Substitutions in an antibody Fv modelled against ribonuclease P protein

The starting design is an antibody Fv that sits mainly against an arginine-rich helix of the ribonuclease P protein component from a Pseudomonadota bacterium. Every structure and every effect described here comes from computational prediction, not from measurement.

Target: MGAADVAATLKAGKPVRTPAGLVLYRRPNEVGYARLGLIIPKRLVRTAVARNRIRRLAREAFRLEQLRLGGVDCVVRMTRPLGDGELRLADFQALMRRAADA

Starting design: VH: QVQLVQSGAEVKKPGSSVKVSCKASGGTSDLGLISWVRQAPGQGLEWMGGIATDIRLTNYAQKFQGRVTITADESTSTAYMELSSLRSEDTAVYYCARELDYSDSFYYPYDDGLGIWGQGTTVTVSS VL: QSALTQPASVSASPGQSITISCTGTSSDIGRYDSVSWYQQHPGKAPKLLIFDVSKRASGVSHRFSGSKSGNTASLTISGLQAEDEADYYCASGDFFGFVVFGTGTKVTVL

The two are predicted to dock like this:
Amino acid sequence: MGAADVAATLKAGKPVRTPAGLVLYRRPNEVGYARLGLIIPKRLVRTAVARNRIRRLAREAFRLEQLRLGGVDCVVRMTRPLGDGELRLADFQALMRRAADA
Amino acid sequence: QVQLVQSGAEVKKPGSSVKVSCKASGGTSDLGLISWVRQAPGQGLEWMGGIATDIRLTNYAQKFQGRVTITADESTSTAYMELSSLRSEDTAVYYCARELDYSDSFYYPYDDGLGIWGQGTTVTVSS
Amino acid sequence: QSALTQPASVSASPGQSITISCTGTSSDIGRYDSVSWYQQHPGKAPKLLIFDVSKRASGVSHRFSGSKSGNTASLTISGLQAEDEADYYCASGDFFGFVVFGTGTKVTVL
């Protein structure tokens, strides 16, 4: 999934939101299996260590939920800063399951 | 730049165990995902398992389930692989390898690959 | 868990192009964009060449390119050089769980 596919998904994709400040945009694709893009703005997550952890969480959740999502391109975007709490694997899985069920 | 330095060669008897260390140094990245891959003499690469402690995840290849234990210590940036009940067919070079660093926060397709490899640890199992 | 199938060997003369196939199933290569390729010279650790099907690792020559169609990934080496003589492995997998390596291909430069 390249930059053009990410841009198209953000422009035309339907958003799914959670209370954790994550938004998933999804759009049907031609390849027939789910693909993932992730946007973690440096202004919201300042350290590389924290961004890498979020990346690992999103990818593991995607691995677990990929078949359920089906043939869609998915872009997950963080929309607010990390507070005192931390994002967890379950937060990403819930988002992807909601996206699969919608 | 992150470097992975492994512990030295080991000679072991059948039935014993071996524990190989893999220390990450340099760069600003965390330990990240560390995979263990072995290669028997004249053979191909074989994935054994991997660990990412920051998300509390450890996975093992089915072939090694029950004999391999992979752990890590974030405070020393060191991963470990312990293989028990050693047999002569476990004679191999054992590598640790780290996933690629995330280099861009604007958008992120898959960056799946074992980008940094340790020098390898030769384990010889013989009588 | 079956290894991904690669040809055992491929050979060509300097300056020619070669393609190494890596055939899996709809449960691995046909399902994931996480295909990677590794080069290994004798006595050395593997070196990542290609990840995510077609992305070159930092410092890797543009002579190396990757692609995928259906359940088969391909590594192409154009402008073959003596230094390209090595073993080549594909791998398919997700982030953690089930990295599967190919059987390996010895490339000989004639």
């Amino acid at each position: 999934m390249g930059a053009a596919d990410v841009a198209a998904t953000l422009k035309a994709g339907k958003p799914v939101r959670t209370p954790a400040g994550l938004v998933l945009y999804r759009r049907p694709n031609e390849v027939g299996y789910a693909r993932l893009g992730l946007i973690i703005p440096k202004r919201l997550v300042r350290t590389a260590v924290a961004r890498n952890r979020i990346r690992r969480l999103a990818r593991e959740a995607f691995r677990l939920e990929q078949l359920r999502l089906g043939g869609v391109d998915c872009v997950v975007r963080m929309t607010r800063p990390l507070g005192d709490g931390e994002l967890r694997l379950a937060d990403f899985q819930a988002l992807m399951r909601r996206a699969a069920d919608a | 730049q992150v470097q992975l330095v492994q512990s030295g060669a080991e000679v072991k008897k059948p039935g014993s165990s071996v524990k190989v260390s893999c220390k990450a140094s340099g760069g600003t990245s965390d330990l990240g995902l560390i995979s263990w891959v072995r290669q028997a003499p004249g053979q191909g690469l074989e994935w054994m398992g991997g660990i990412a402690t920051d998300i509390r995840l450890t996975n093992y290849a089915q072939k090694f389930q029950g004999r391999v234990t992979i752990t890590a210590d974030e405070s020393t940036s060191t991963a470990y692989m312990e293989l028990s009940s050693l047999r002569s067919e476990d004679t191999a070079v054992y590598y640790c390898a780290r996933e690629l660093d995330y280099s861009d926060s604007f958008y992120y397709p898959y960056d799946d690959g074992l980008g940094i490899w340790g020098q390898g640890t030769t384990v010889t199992v013989s009588s | 868990q079956s290894a991904l199938t690669q040809p055992a060997s491929v050979s060509a003369s300097p300056g020619q192009s070669i393609t190494i196939s890596c055939t899996g199933t709809s449960s691995d290569i046909g399902r994931y964009d996480s295909v990677s390729w590794y080069q290994q010279h004798p006595g050395k650790a593997p070196k990542l060449l290609i990840f995510d099907v077609s992305k070159r690792a930092s410092g890797v020559s543009h002579r190396f390119s990757g692609s995928k169609s259906g359940n088969t990934a391909s590594l192409t080496i154009s402008g073959l050089q003596a230094e390209d003589e090595a073993d080549y492995y594909c791998a398919s997998g997700d982030f953690f769980g089930f990295v599967v390596f190919g059987t390996g291909t010895k490339v000989t430069v004639l």

Numbering runs sequentially along each chain. Binder residues are marked heavy or light, and unmarked residues belong to the target. Heavy D30, D54, E99 and D112 form salt bridges with the helix at R55, R56 and R59, while CDR-H3 also reaches the strand at L38. The light chain meets Y33, R63, Q66 and L67. Each mutant is built on and compared with the baseline, the best design so far.

1. Heavy G32D replaces a CDR-H1 glycine that only grazes R56. The mutant is predicted to bind much more weakly. No reliable pose emerges, but the site may lack room for a side chain, even one complementary in charge.

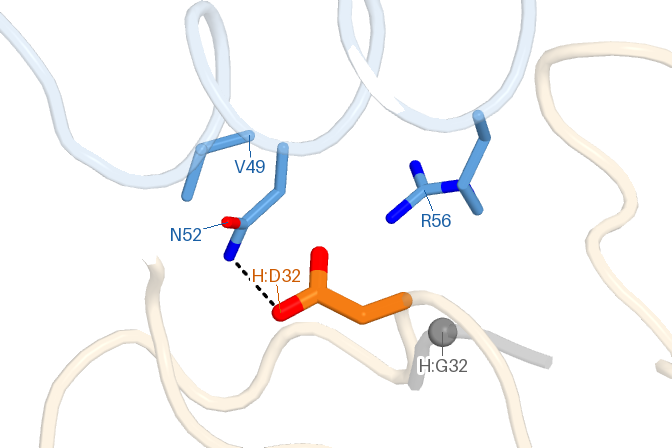
Heavy G32D near V49, N52 and R56, with the old residue in gray, the new one in orange and the target in blue. Here and below, any dashes link polar atoms that lie close in one sampled model; only those that persist from model to model count as bonds in the text.

2. Heavy I55N alters a CDR-H2 residue lying against R56 and L57. Predicted binding is far weaker, and the Fv cannot be placed with confidence. A polar amide is probably a poor partner for leucine and the aliphatic stem of arginine.

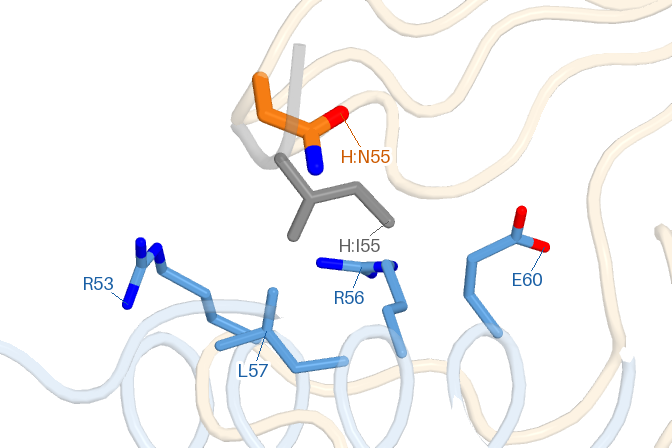
Heavy I55N, overlaid on the earlier pose, with R53, R56, L57 and E60.

3. Heavy E99A, heavy Y102W and light D33E are made together. Heavy E99 pairs with R55 and R56, heavy Y102 has a backbone hydrogen bond to N52 and rests on R55, and light D33 hydrogen-bonds and packs with Y33. The mutant is expected to bind far more weakly and has no dependable pose. Removing the salt bridges is a plausible cause, though no substitution is isolated.

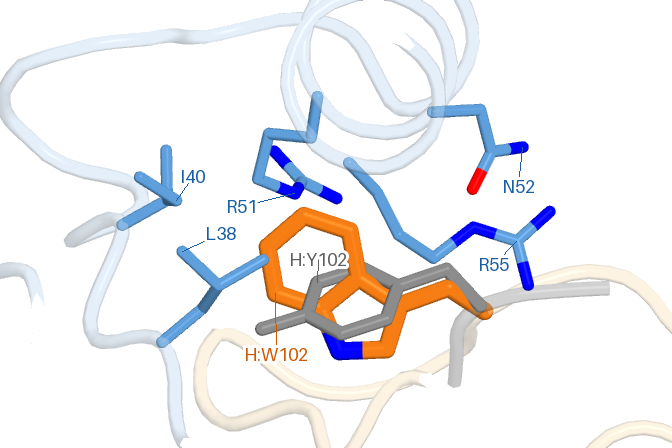
Heavy Y102W with L38, I40, R51, N52 and R55.

4. Light G30W changes a CDR-L1 glycine at the edge of contact with Y33. Tighter binding is predicted, and the mutant becomes the baseline. The indole packs on Y33, and this aromatic contact apparently outweighs the loss of the heavy D30 salt bridge to R56 and of light R31 packing on L67.

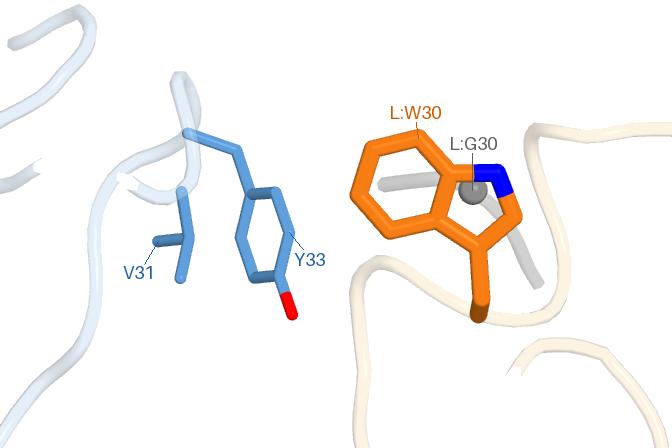
Light G30W with V31 and Y33.

5. Heavy Y102H exchanges the ring that lies on R55, in a residue whose backbone bonds to N52. This mutant is predicted to bind more weakly. Histidine makes a backbone hydrogen bond to R55 but keeps neither earlier contact, perhaps because its smaller ring covers the arginine less well.

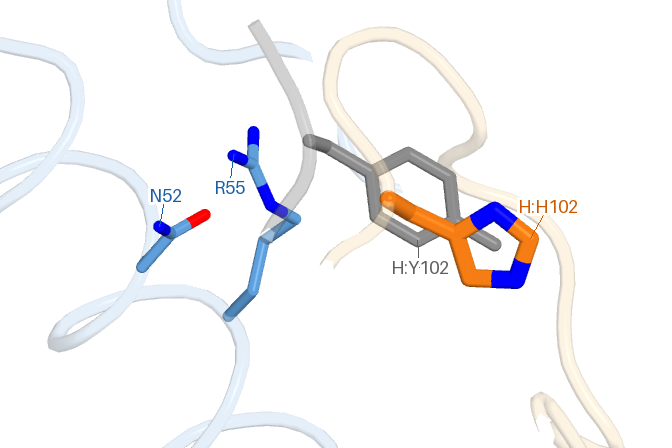
Heavy Y102H with N52 and R55.

6. Heavy D54W, heavy P109I and light D33E are combined. Heavy D54 contacts R53 and forms a salt bridge with R56, heavy P109 has no stable partner, and light D33 hydrogen-bonds to Y33. Modelled binding falls sharply, leaving no trustworthy pose. Bulk in place of an acid beside two arginines is suspect, but any of the three may contribute.

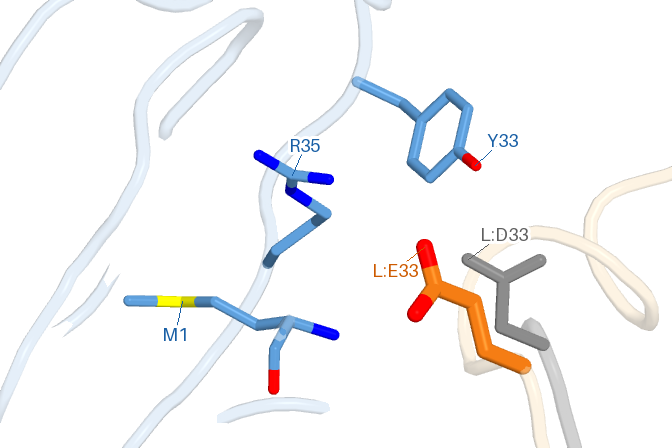
Light D33E, overlaid on the earlier pose, with M1, Y33 and R35.

7. Heavy N59Y enlarges a CDR-H2 residue that scarcely reaches E60 and R63. The mutant is predicted to bind more tightly and is carried forward. Tyrosine both packs on E60 and hydrogen-bonds to it, so its greater reach likely bridges a gap. Heavy Y108 also regains packing on L38.

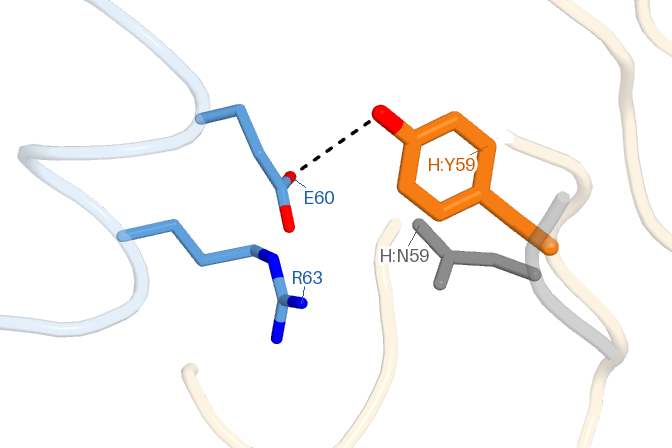
Heavy N59Y with E60 and R63.

8. Heavy S103G removes the side chain of a CDR-H3 residue with a backbone hydrogen bond to R51. Much weaker binding is predicted. The pose shifts, the bond moves to R55, and heavy E99 and L100 lose their links to that arginine, despite new contacts elsewhere. Glycine may leave the loop too flexible.

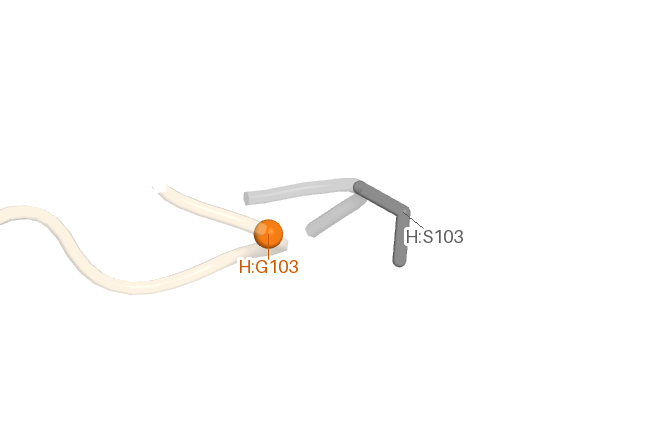
Heavy S103G, with no target residue near enough to show.

9. Heavy D54S replaces the aspartate that pairs with R56, packs on R53 and R56, and has a backbone hydrogen bond to R53. On its own, this substitution greatly weakens predicted binding. Serine preserves the R53 contacts but loses those to R56, which points to the carboxylate as the important feature.

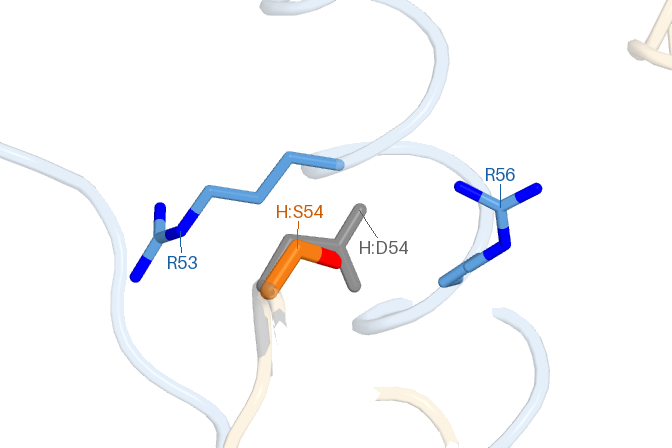
Heavy D54S with R53 and R56.

10. Heavy Y108P replaces a ring packed on L38, I40, R51 and R55. Predicted binding is essentially unchanged, and the baseline stays. Proline touches only L38, so the tyrosine's wider contacts seem dispensable, unless a stiffer loop compensates.

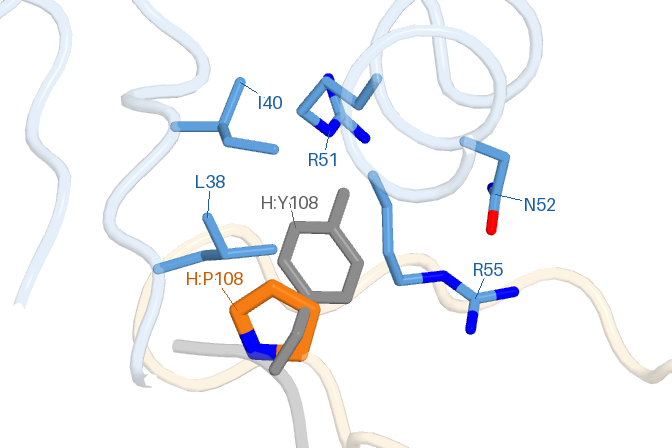
Heavy Y108P with L38, I40, R51, N52 and R55.

11. Heavy D54N, heavy Y108A and light Y32H alter, respectively, the acid paired with R56, the ring against L38, I40, R51 and R55, and a ring resting on R63. The mutant is predicted to bind far more weakly, with no well-defined pose. Loss of charge at heavy 54 would agree with the serine result, although the other substitutions may share responsibility.

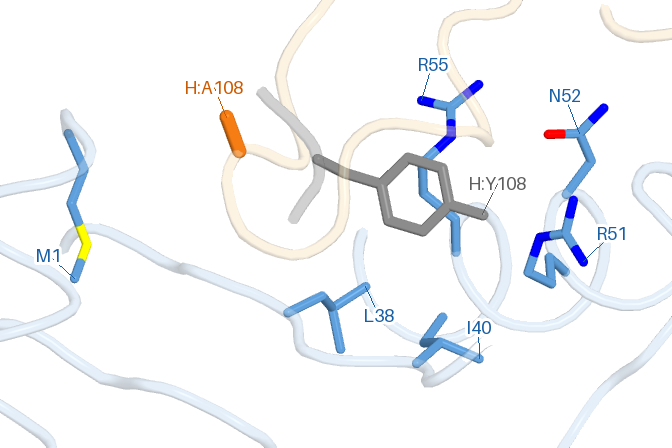
Heavy Y108A with M1, L38, I40, R51, N52 and R55.

12. Light Y32F removes the hydroxyl from the tyrosine on R63. Binding is expected to stay about the same, and the substitution is not kept. Phenylalanine makes no lasting contact, suggesting that the R63 packing adds little in this baseline.

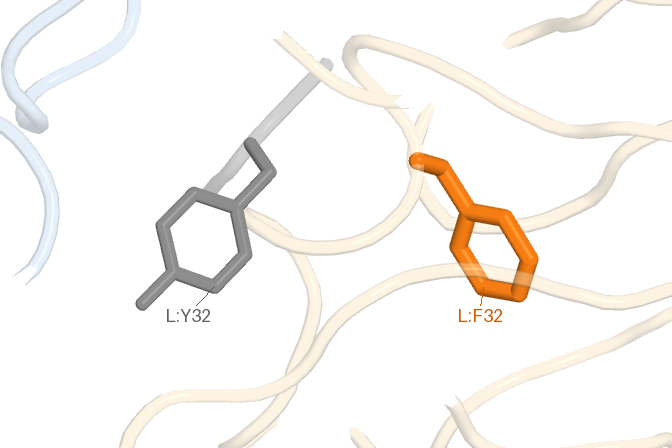
Light Y32F, with the old binder overlaid on the new pose and no target residue near enough to show.

13. Heavy L57Q and heavy P109Y accompany the reversion light W30G. Heavy L57 packs on E60, heavy P109 lacks a steady contact, and light W30 by now only brushes Y33. The mutant is predicted to bind more tightly, and all three changes enter the baseline. Glutamine still packs on E60, and glycine stays marginal to Y33. Heavy Y109 packs on L36 and F62 and forms a main-chain hydrogen bond with L36, which proline, lacking an amide hydrogen, could not donate. Light Y32 and F95 gain hydrogen bonds to Q66, while heavy D101 loses a salt bridge to R56. Better strand pairing is a reasonable explanation, but the credit cannot be divided.

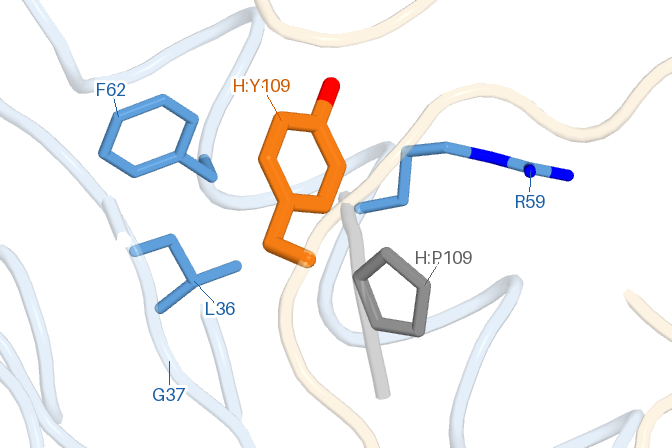
Heavy P109Y with L36, G37, R59 and F62.

14. Light F95W enlarges a CDR-L3 ring that packs on Q66 and L67 and whose backbone bonds to Q66. Predicted binding weakens. Tryptophan retains all these contacts, so they do not explain the loss.

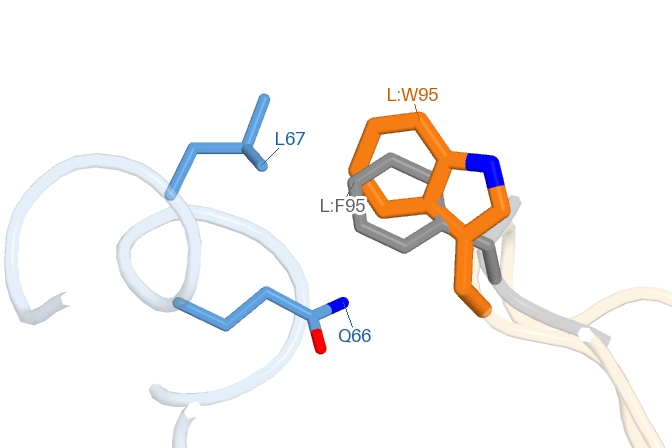
Light F95W with Q66 and L67.

15. Heavy S105R changes a serine that pairs main chains with I40 and packs on P41. No appreciable change in binding is predicted, and the baseline stands. Arginine finds no steady partner, but new hydrogen bonds from heavy D101 to N52 and from heavy Y102 to the I40 backbone may compensate.

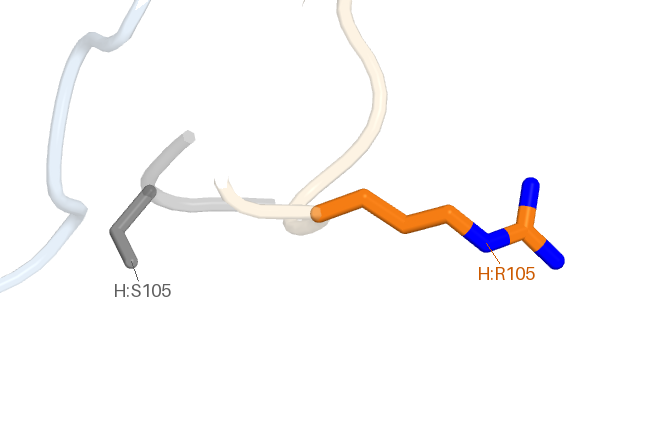
Heavy S105R, with the old binder overlaid on the new pose and no target residue near enough to show.

16. Heavy S103K replaces the serine that now has backbone hydrogen bonds to K42 and R51. The mutant is predicted to bind about as well and is not adopted. Lysine keeps the R51 bond, and heavy D101 pairs with R56 again. Given the glycine result, having a side chain here may matter more than its identity.

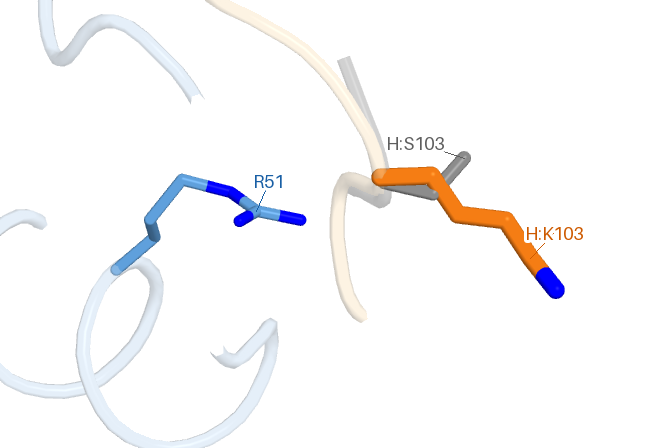
Heavy S103K with R51.

17. Heavy L100I alters a residue with a backbone hydrogen bond to R55. Modelled binding holds level, leaving the baseline in place. Isoleucine only skims R55, a loss possibly offset by heavy D101 pairing with R56 and heavy Y109 packing on M1 and G2.

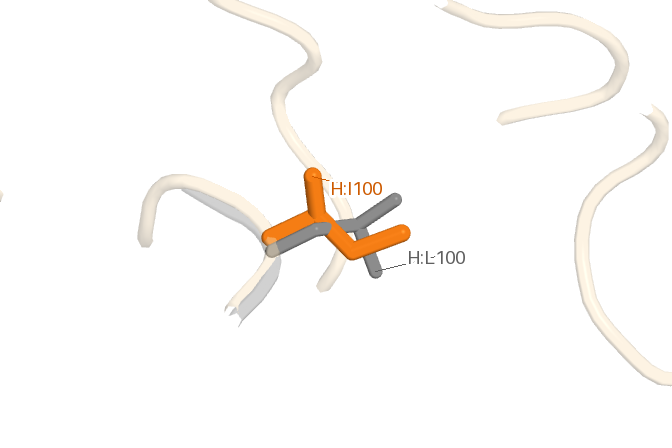
Heavy L100I, with no target residue near enough to show.

18. Heavy D111Q neutralizes an aspartate that hardly touches R59. Predicted binding is again similar, and the substitution is not retained. Glutamine is equally peripheral, so this charge probably contributes little.

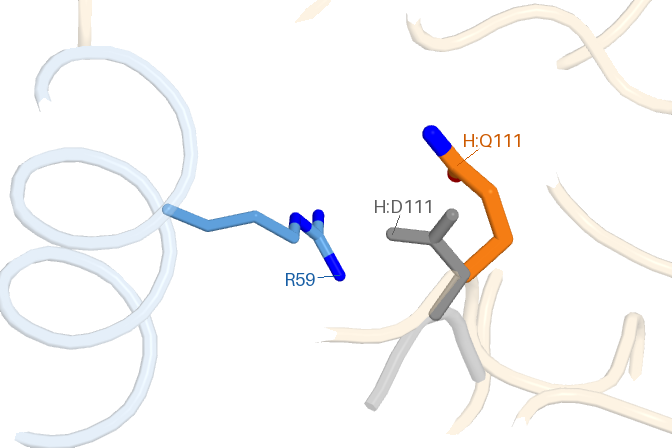
Heavy D111Q with R59.

The best design is mutant 13, which differs from the start by heavy L57Q, N59Y and P109Y. It has a confidently modelled interface and is predicted to bind much more tightly than the starting Fv.

Final design: VH: QVQLVQSGAEVKKPGSSVKVSCKASGGTSDLGLISWVRQAPGQGLEWMGGIATDIRQTYYAQKFQGRVTITADESTSTAYMELSSLRSEDTAVYYCARELDYSDSFYYYYDDGLGIWGQGTTVTVSS VL: QSALTQPASVSASPGQSITISCTGTSSDIGRYDSVSWYQQHPGKAPKLLIFDVSKRASGVSHRFSGSKSGNTASLTISGLQAEDEADYYCASGDFFGFVVFGTGTKVTVL

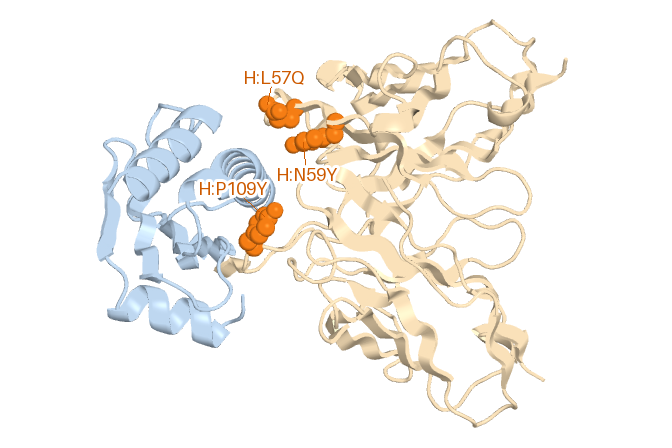
The final complex, with the target in pale blue, the binder in pale orange and side chains that differ from the start as orange spheres.

The predictions favor a binder that meets the arginine-rich helix with well-placed acids: heavy D54 at R56 and, on less direct evidence, heavy E99 at R55, R56 and R59. Around them, they favor hydrophobic heavy I55 against L57, tyrosine at heavy 59 reaching E60, and tyrosine over histidine at heavy 102. In the best model, CDR-H3 pairs its main chain with L36, L38 and I40 through heavy Y109, Y107 and S105, with heavy Y109 also covering F62, while light F95 lies on Q66 and L67. Heavy 100, 105, 108 and 111 and light 32 each tolerate the single substitution tried. The changes to avoid are loss of the acid at heavy 54, asparagine at heavy 55, aspartate in place of heavy G32, glycine at heavy 103 and tryptophan at light 95.